The target is a CoA-binding domain-containing protein from Tremellales.

Target sequence: MSITPAMKRFLGANKYIVIGSVLTDRSRWDNKVLRWYINHGLPVQPMKPGSNGGEAEDLPMLPNLNEDLSETSISIIINPVKGYPILEQLFKDKSRSPHGVWFQPGAGDSGEIKQFVKDNSLEDRIILGGPCILVSGESVLETLRT

Starting minibinder: SEYENMTIEELEEKIEEIFKRMDGEDWDEAMDEMQEAMKYFKKKYKSKSEEEQKRLLNLVSSDLLGFFEFFLNEDD

This is the structural model for those sequences.
Amino acid sequence: MSITPAMKRFLGANKYIVIGSVLTDRSRWDNKVLRWYINHGLPVQPMKPGSNGGEAEDLPMLPNLNEDLSETSISIIINPVKGYPILEQLFKDKSRSPHGVWFQPGAGDSGEIKQFVKDNSLEDRIILGGPCILVSGESVLETLRT
Amino acid sequence: SEYENMTIEELEEKIEEIFKRMDGEDWDEAMDEMQEAMKYFKKKYKSKSEEEQKRLLNLVSSDLLGFFEFFLNEDD
């Protein structure tokens, strides 16, 4: 996989959110993505849609996404049927919308998500179509530091 | 598990079938099945020659390569 401008933008954020379906099971890849951020010293919070709280990897789960996200990038590892309305909400107010969004493999593969990215010209800010942060992320970080 | 007794070709076909279910309401179940099927695929894949490994990966769709690259390079 070649490194894209969207990947470079994504990992240039000040903080990160991991949206996942389980997040607490260390055998699951949403947990592995959360731990990737922790292991690279990147500030991160987990978020499980519909959860009333809890923790993952000793980090409190973010209760909602209502804050200003303009300096935050978001990794998404959930069902694209659930992910699509979240994506719509994230970009409803452009001044507060995320710095970058990275859909992990399997999470962004719906026609609705693909069409949203195209219709809103978000190709430079939203990663779809197969790239995995666990494979490419360290190389992207290396590129940003040089 | 049903995956343990499959050939690598049967596993590859099964993984493609699982992936087709990941754009709908079956996603959570399909993701669990993908992780399990990939575990057994990796085991059989590692015993193949470099030439056969290349052949097997050339047959997968580009959208699936992220899963294959992740699972095949994951530390045991």

Nothing was measured in a lab; the structures and the effect of each replacement are computed predictions.

## Candidate 1: Asp63Asn, Phe67Met

Asp63Asn and Phe67Met, both in binder helix 4, came out ahead of the starting design in the prediction, making this candidate the incumbent. Asp63 had only grazed the target, whereas Asn63 rested against target Asp109 and Gly129, perhaps helped by losing its negative charge. Met67 kept the phenylalanine's contacts with target Trp29 and Pro105 but dropped Gly106. Neither replacement was tested alone.

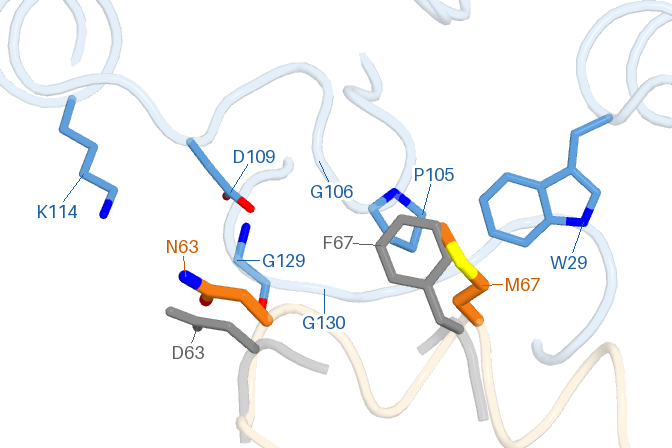
Asp63Asn and Phe67Met near target Trp29, Pro105 and Asp109, with old side chains gray, new ones orange and target residues blue. Only one of the repeated predictions is pictured each time, with dashes for its possible hydrogen bonds; some don't hold up in repeat predictions, and the text doesn't count them.

## Candidate 2: Gly24Tyr, Glu74Lys

The loop replacements Gly24Tyr and Glu74Lys were predicted to be very damaging, and the binder could not be placed reliably. Gly24's backbone had hydrogen-bonded to target Asn79, and Glu74 had formed a salt bridge with target Lys32. Facing one lysine with another is a plausible problem, as is losing glycine's backbone freedom.

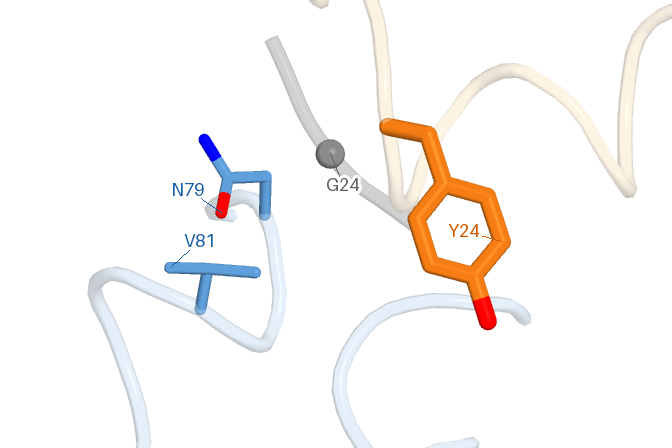
Gly24Tyr laid onto the earlier design's pose, beside target Asn79 and Val81.

## Candidate 3: Asp23Glu, Met67Ile

With Asp23Glu in helix 1 and Met67Ile in helix 4, the candidate was expected to be a weaker binder than the incumbent. Asp23 had brushed target Pro80 and Val81, but the longer glutamate reached target Asp109, suggesting charge repulsion. Ile67 kept methionine's partners, while binder Asn63 lost its contact with Asp109.

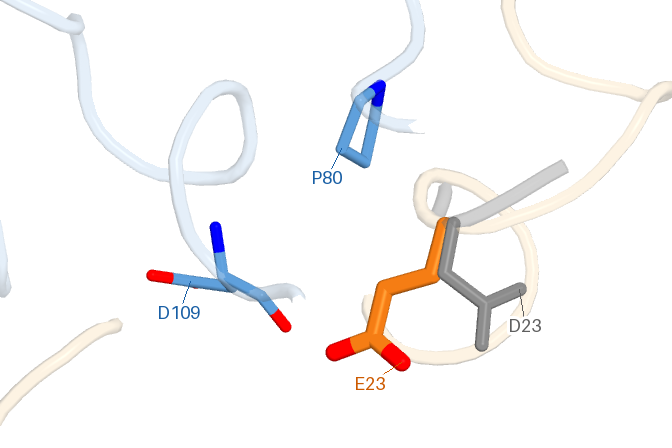
Asp23Glu with target Pro80 and Asp109.

## Candidate 4: Gly66Asp

Gly66Asp in helix 4 was predicted to be advantageous and was carried forward. Glycine had hardly reached the target. Aspartate lay against target Pro131, Cys132 and Val135 and hydrogen-bonded to the Cys132 backbone. Filling that space with a hydrogen-bond acceptor probably outweighed the contacts lost at binder Asn63 and Met67.

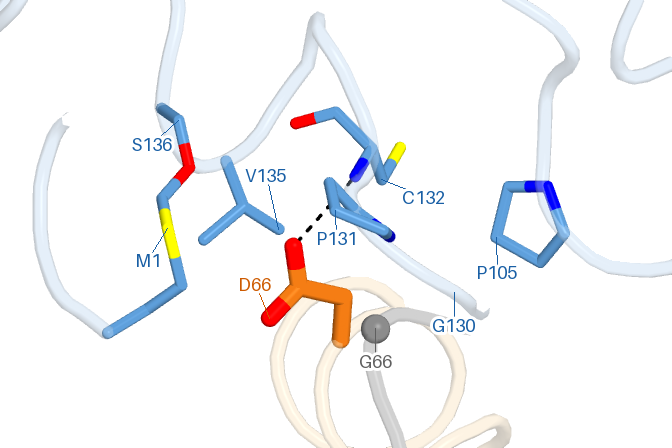
Gly66Asp beside target Pro131, Cys132 and Val135.

## Candidate 5: Ser62Ala

Ser62Ala in helix 4 was predicted to be harmless but no improvement, so the incumbent stayed. Neither side chain made a steady contact with the target, which probably explains why the hydroxyl was dispensable.

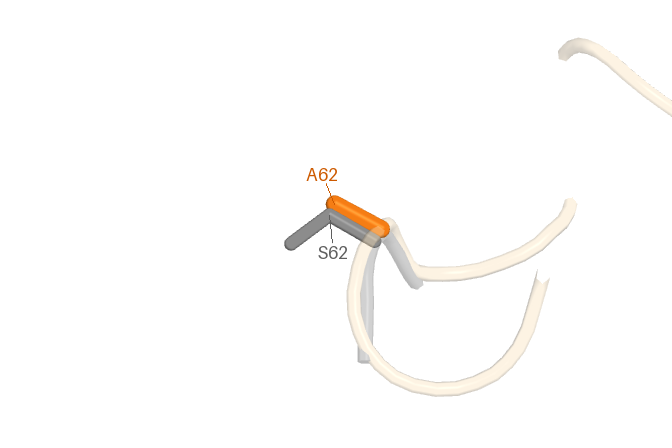
Ser62Ala, with no target residue near enough to draw.

## Candidate 6: Asp32Ser, Asn63Val

Combining Asp32Ser in helix 2 with Asn63Val in helix 4 put this candidate behind in the prediction. Serine gave up Asp32's salt bridge to target Arg28. Valine settled against target Gly129, which Asn63 by now only skimmed. The lost charge pair may have been the cost, though either replacement could be responsible.

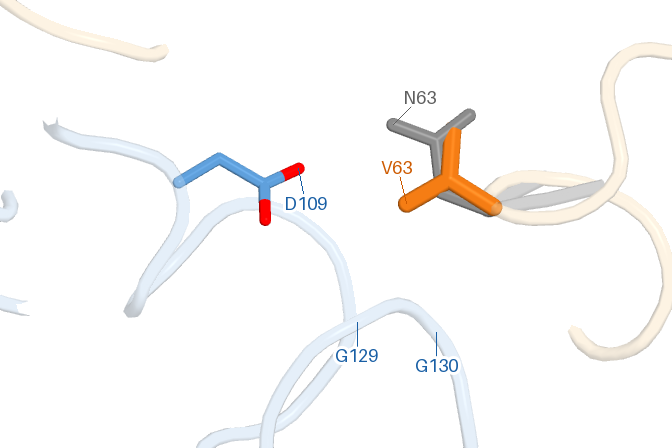
Asn63Val near target Asp109, Gly129 and Gly130.

## Candidate 7: Asp66Ser

On its own, Asp66Ser was predicted to be very harmful. Serine still touched target Cys132, but its hydrogen bond went to the Gly130 backbone instead, and the packing against Pro131 and Val135 disappeared. A shorter, neutral side chain apparently could not stand in for aspartate here.

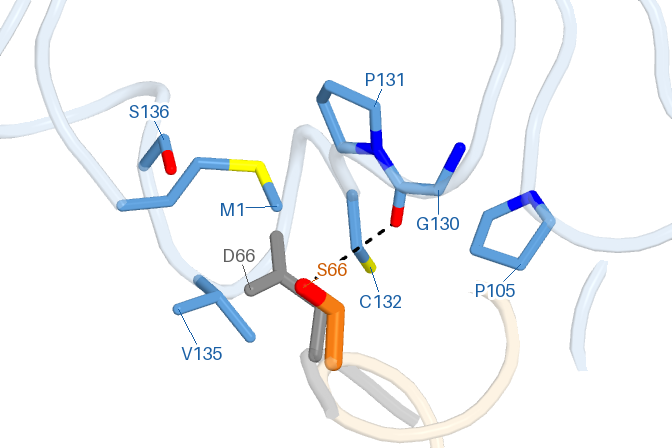
Asp66Ser with target Gly130, Pro131, Cys132 and Val135.

## Candidate 8: Asp23Ser, Gly24Phe, Asp66Asn, Glu74Gln

Together, Asp23Ser, Gly24Phe, Asp66Asn and Glu74Gln came out far behind in the prediction, with no trustworthy model of the complex. Binder positions 23 and 24 had been marginal contacts, whereas Asp66 had bonded to target Cys132 and Glu74 to target Lys32. Neutralizing those two acids is a likely cause, but was not isolated.

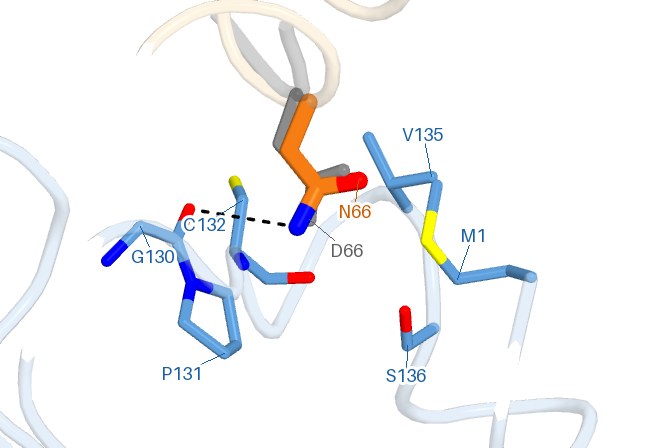
Asp66Asn near target Pro131, Cys132 and Ser136.

## Candidate 9: Asp28Trp, Glu69Tyr, Phe70Tyr, Asp75Glu

The candidate carrying Asp28Trp, Glu69Tyr, Phe70Tyr and Asp75Glu was expected to be a stronger binder and became the incumbent. In helix 2, Trp28 traded a salt bridge with target Arg28 for packing against Arg28, Asp30 and Ile77 and a hydrogen bond to Ser21. Tryptophan's broad ring and polar NH suit such a mixed surface.

In helix 4, Tyr69 lay on target Val135 as glutamate had. Tyr70 kept target Leu134, added Trp29 and hydrogen-bonded to Lys32, which phenylalanine had merely touched. Binder loop position 75 made no steady contact either way. This comparison alone could not divide the credit.

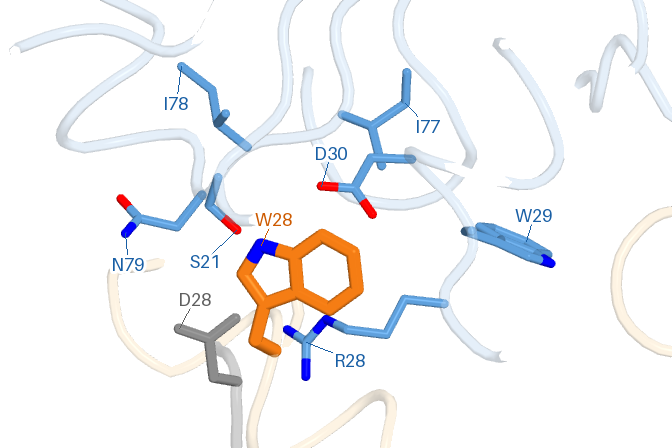
Asp28Trp among target Ser21, Arg28, Asp30 and Ile77.

## Candidate 10: Glu74Met

Glu74Met was predicted to be severely damaging and left the binding arrangement uncertain. Methionine has roughly glutamate's reach but no charge, which suggests that the salt bridge from this loop to target Lys32 was an important anchor.

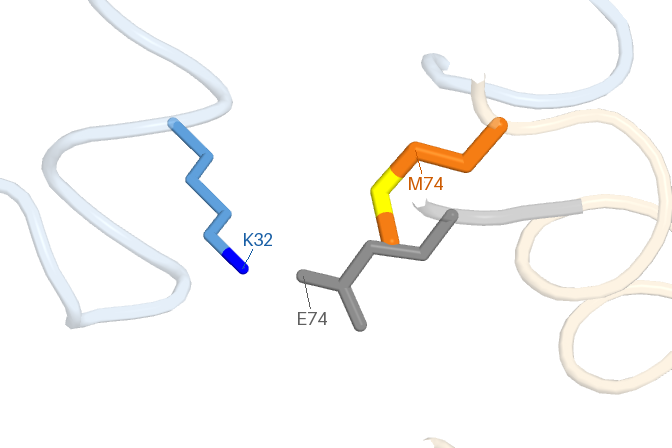
Glu74Met beside target Lys32.

## Candidate 11: Asp32Tyr

The prediction put Asp32Tyr far behind the incumbent. Asp32 no longer had a steady target partner, and tyrosine added a hydrogen bond to target Arg28, while binder Tyr70 lost its contact with target Trp29. These modest changes do not readily explain so large a setback.

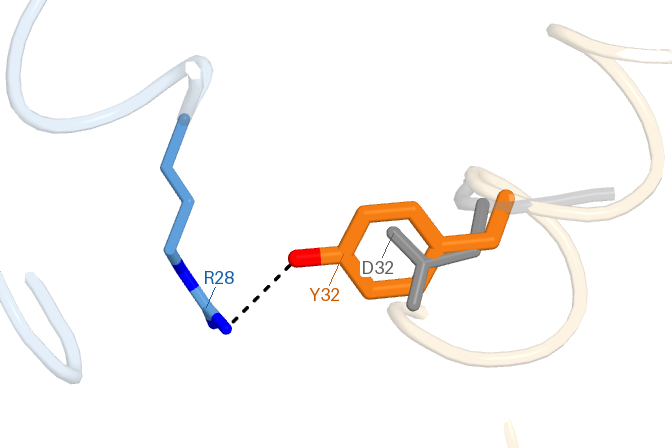
Asp32Tyr beside target Arg28.

## Candidate 12: Asp32His, Asp66Ser

Asp32His with Asp66Ser was expected to give a much weaker binder, and no dependable placement emerged. Unlike Asp32, Asp66 had been closely engaged, hydrogen-bonding to target Ser136 as well as the Cys132 backbone. Because Asp66Ser had already been costly alone, histidine's effect remained unclear.

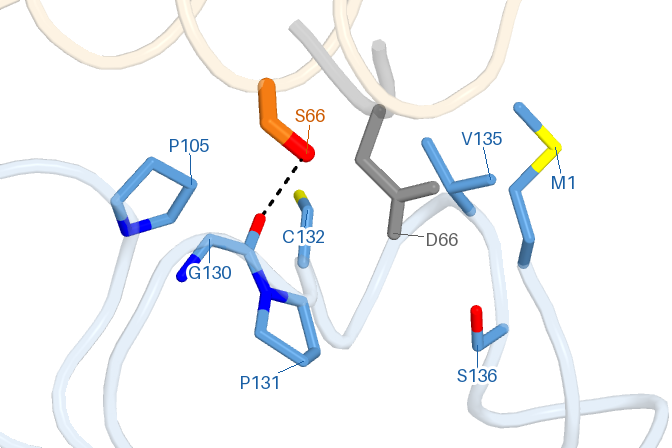
Asp66Ser near target Met1, Cys132 and Ser136.

## Candidate 13: Tyr70Phe

The reversion Tyr70Phe was predicted to be highly harmful. Without the hydroxyl, the ring lost its hydrogen bond to target Lys32 and its packing against Trp29, keeping only Leu134. Contacts also shifted elsewhere. This isolated one part of candidate 9 and suggests that the hydroxyl mattered greatly in that design.

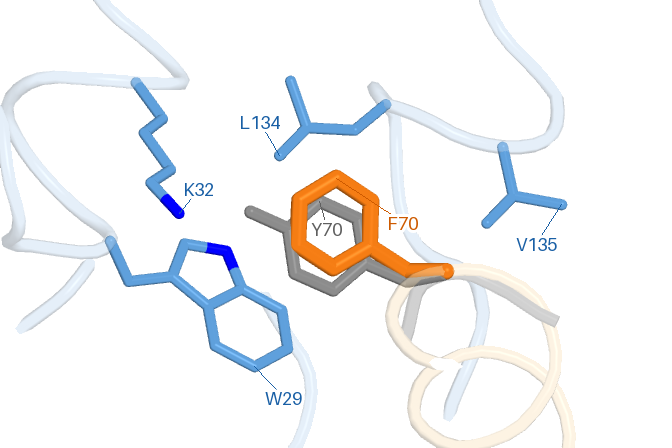
Tyr70Phe with target Trp29, Lys32 and Leu134.

## Candidate 14: Asp23Ser, Glu25Lys, Tyr69Gln, Glu74Asp

Asp23Ser, Glu25Lys, Tyr69Gln and Glu74Asp jointly came out far behind in the prediction. Ser23 still met target Asp109, Gln69 still met target Val135, and Asp74 kept the salt bridge to target Lys32. Binder loop residue 25 loosened its hold on target Val81, and binder Trp27 lost target Ala107. With so much preserved, the contacts leave the size of the drop unexplained.

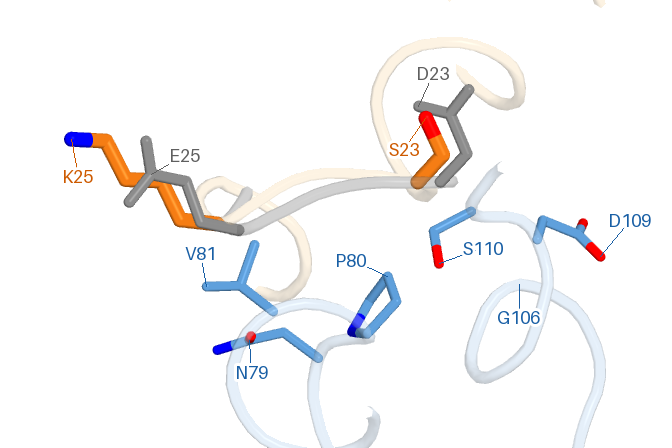
Asp23Ser and Glu25Lys near target Asn79, Val81 and Asp109.

## Candidate 15: Met31Ser

In helix 2, Met31Ser was predicted to be very damaging, and the complex could not be modelled with confidence. Methionine had rested on target Trp29, and a small polar serine probably could not cover that ring.

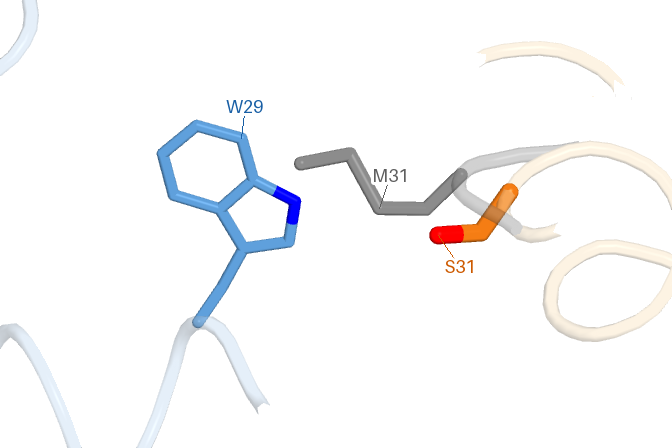
Met31Ser beside target Trp29.

## Candidate 16: Tyr70His

A far weaker binder was expected from Tyr70His, which found no reliable position on the target. Histidine is aromatic and can hydrogen-bond, but it may be too short to reach target Lys32 while also covering Trp29 and Leu134. Taken with the phenylalanine result, this suggests a need for both tyrosine's reach and its polar tip.

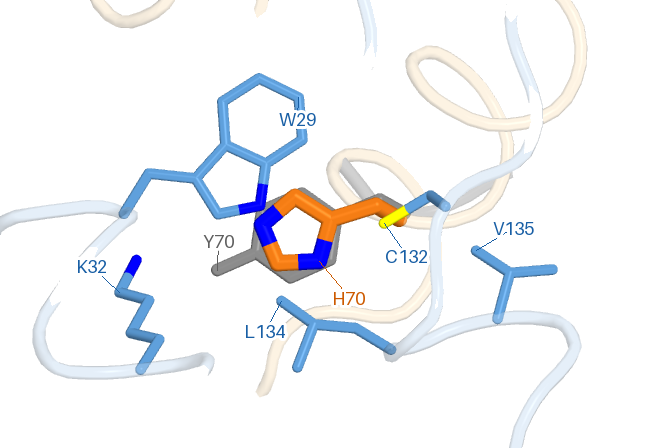
Tyr70His with target Trp29, Lys32 and Leu134.

## Candidate 17: Trp27Met, Tyr70Gln

Trp27Met and Tyr70Gln were predicted to be severely harmful as a pair, again without a convincing complex. In helix 2, Trp27 had touched target Trp29, Ile77, Asn79, Pro80, Gly106 and Ala107 and hydrogen-bonded to the Pro105 backbone. Methionine cannot donate that bond, but position 70 was so sensitive that glutamine alone might account for the result.

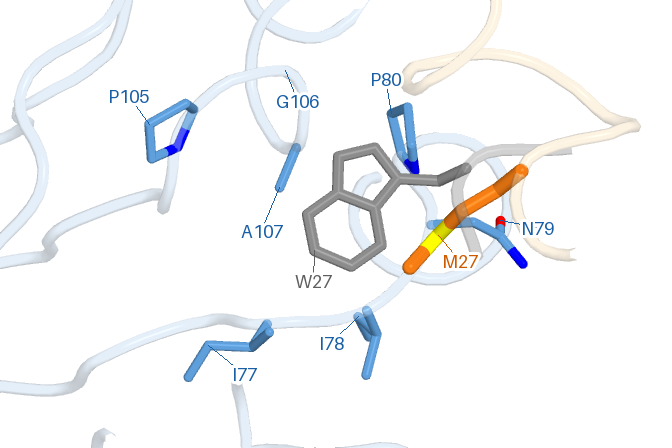
Trp27Met laid onto the earlier design's pose, near target Ile77, Pro80 and Pro105.

## Candidate 18: Trp27Tyr

Trp27Tyr came out ahead in the prediction and was kept. Tyrosine preserved the hydrogen bond to the target's Pro105 backbone and every packing partner except Trp29. A smaller ring that still donates a hydrogen bond may fit better between these target loops, though the contacts show no obvious gain.

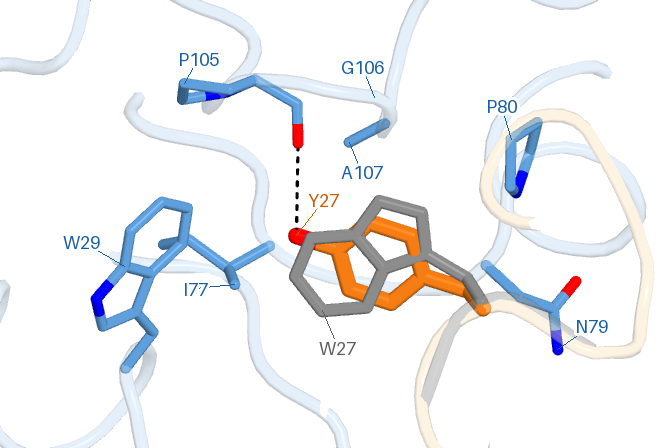
Trp27Tyr among target Ile77, Asn79, Pro80 and Pro105.

## What the predictions favor

Candidate 18 was the best overall and was expected to be a much stronger binder than the starting design. It carried Trp27Tyr, Asp28Trp, Asp63Asn, Gly66Asp, Phe67Met, Glu69Tyr, Phe70Tyr and Asp75Glu.

Final sequence: SEYENMTIEELEEKIEEIFKRMDGEDYWEAMDEMQEAMKYFKKKYKSKSEEEQKRLLNLVSSNLLDMFYYFLNEED

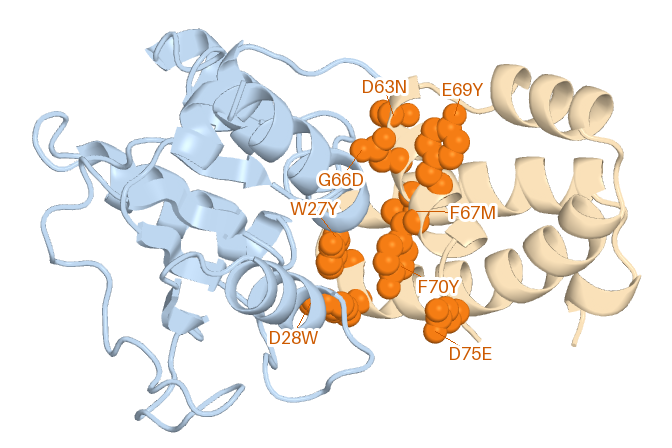
The final complex, with the target pale blue, the binder pale orange and side chains that differ from the start as orange spheres.

On binder helix 2, the predictions favor an aromatic hydrogen-bond donor at 27, preferably tyrosine, facing the target's Pro105 backbone, and hydrophobic methionine at 31 against target Trp29. Tryptophan at 28 covers the patch around target Ser21 and Ile77, although its contribution was never isolated.

On helix 4 and the following loop, they favor aspartate at 66 to bond with target Cys132 and Ser136, tyrosine at 70 to span target Trp29, Leu134 and Lys32, and glutamate at 74 to pair with that same lysine.

They argue against shrinking binder residues 31 or 66, removing the hydroxyl at 70, losing the negative charge at 74 and, less certainly, extending an acid from 23 toward target Asp109. They also favor keeping binder Asp32: it ended with no steady target contact, yet every candidate that replaced it fell behind.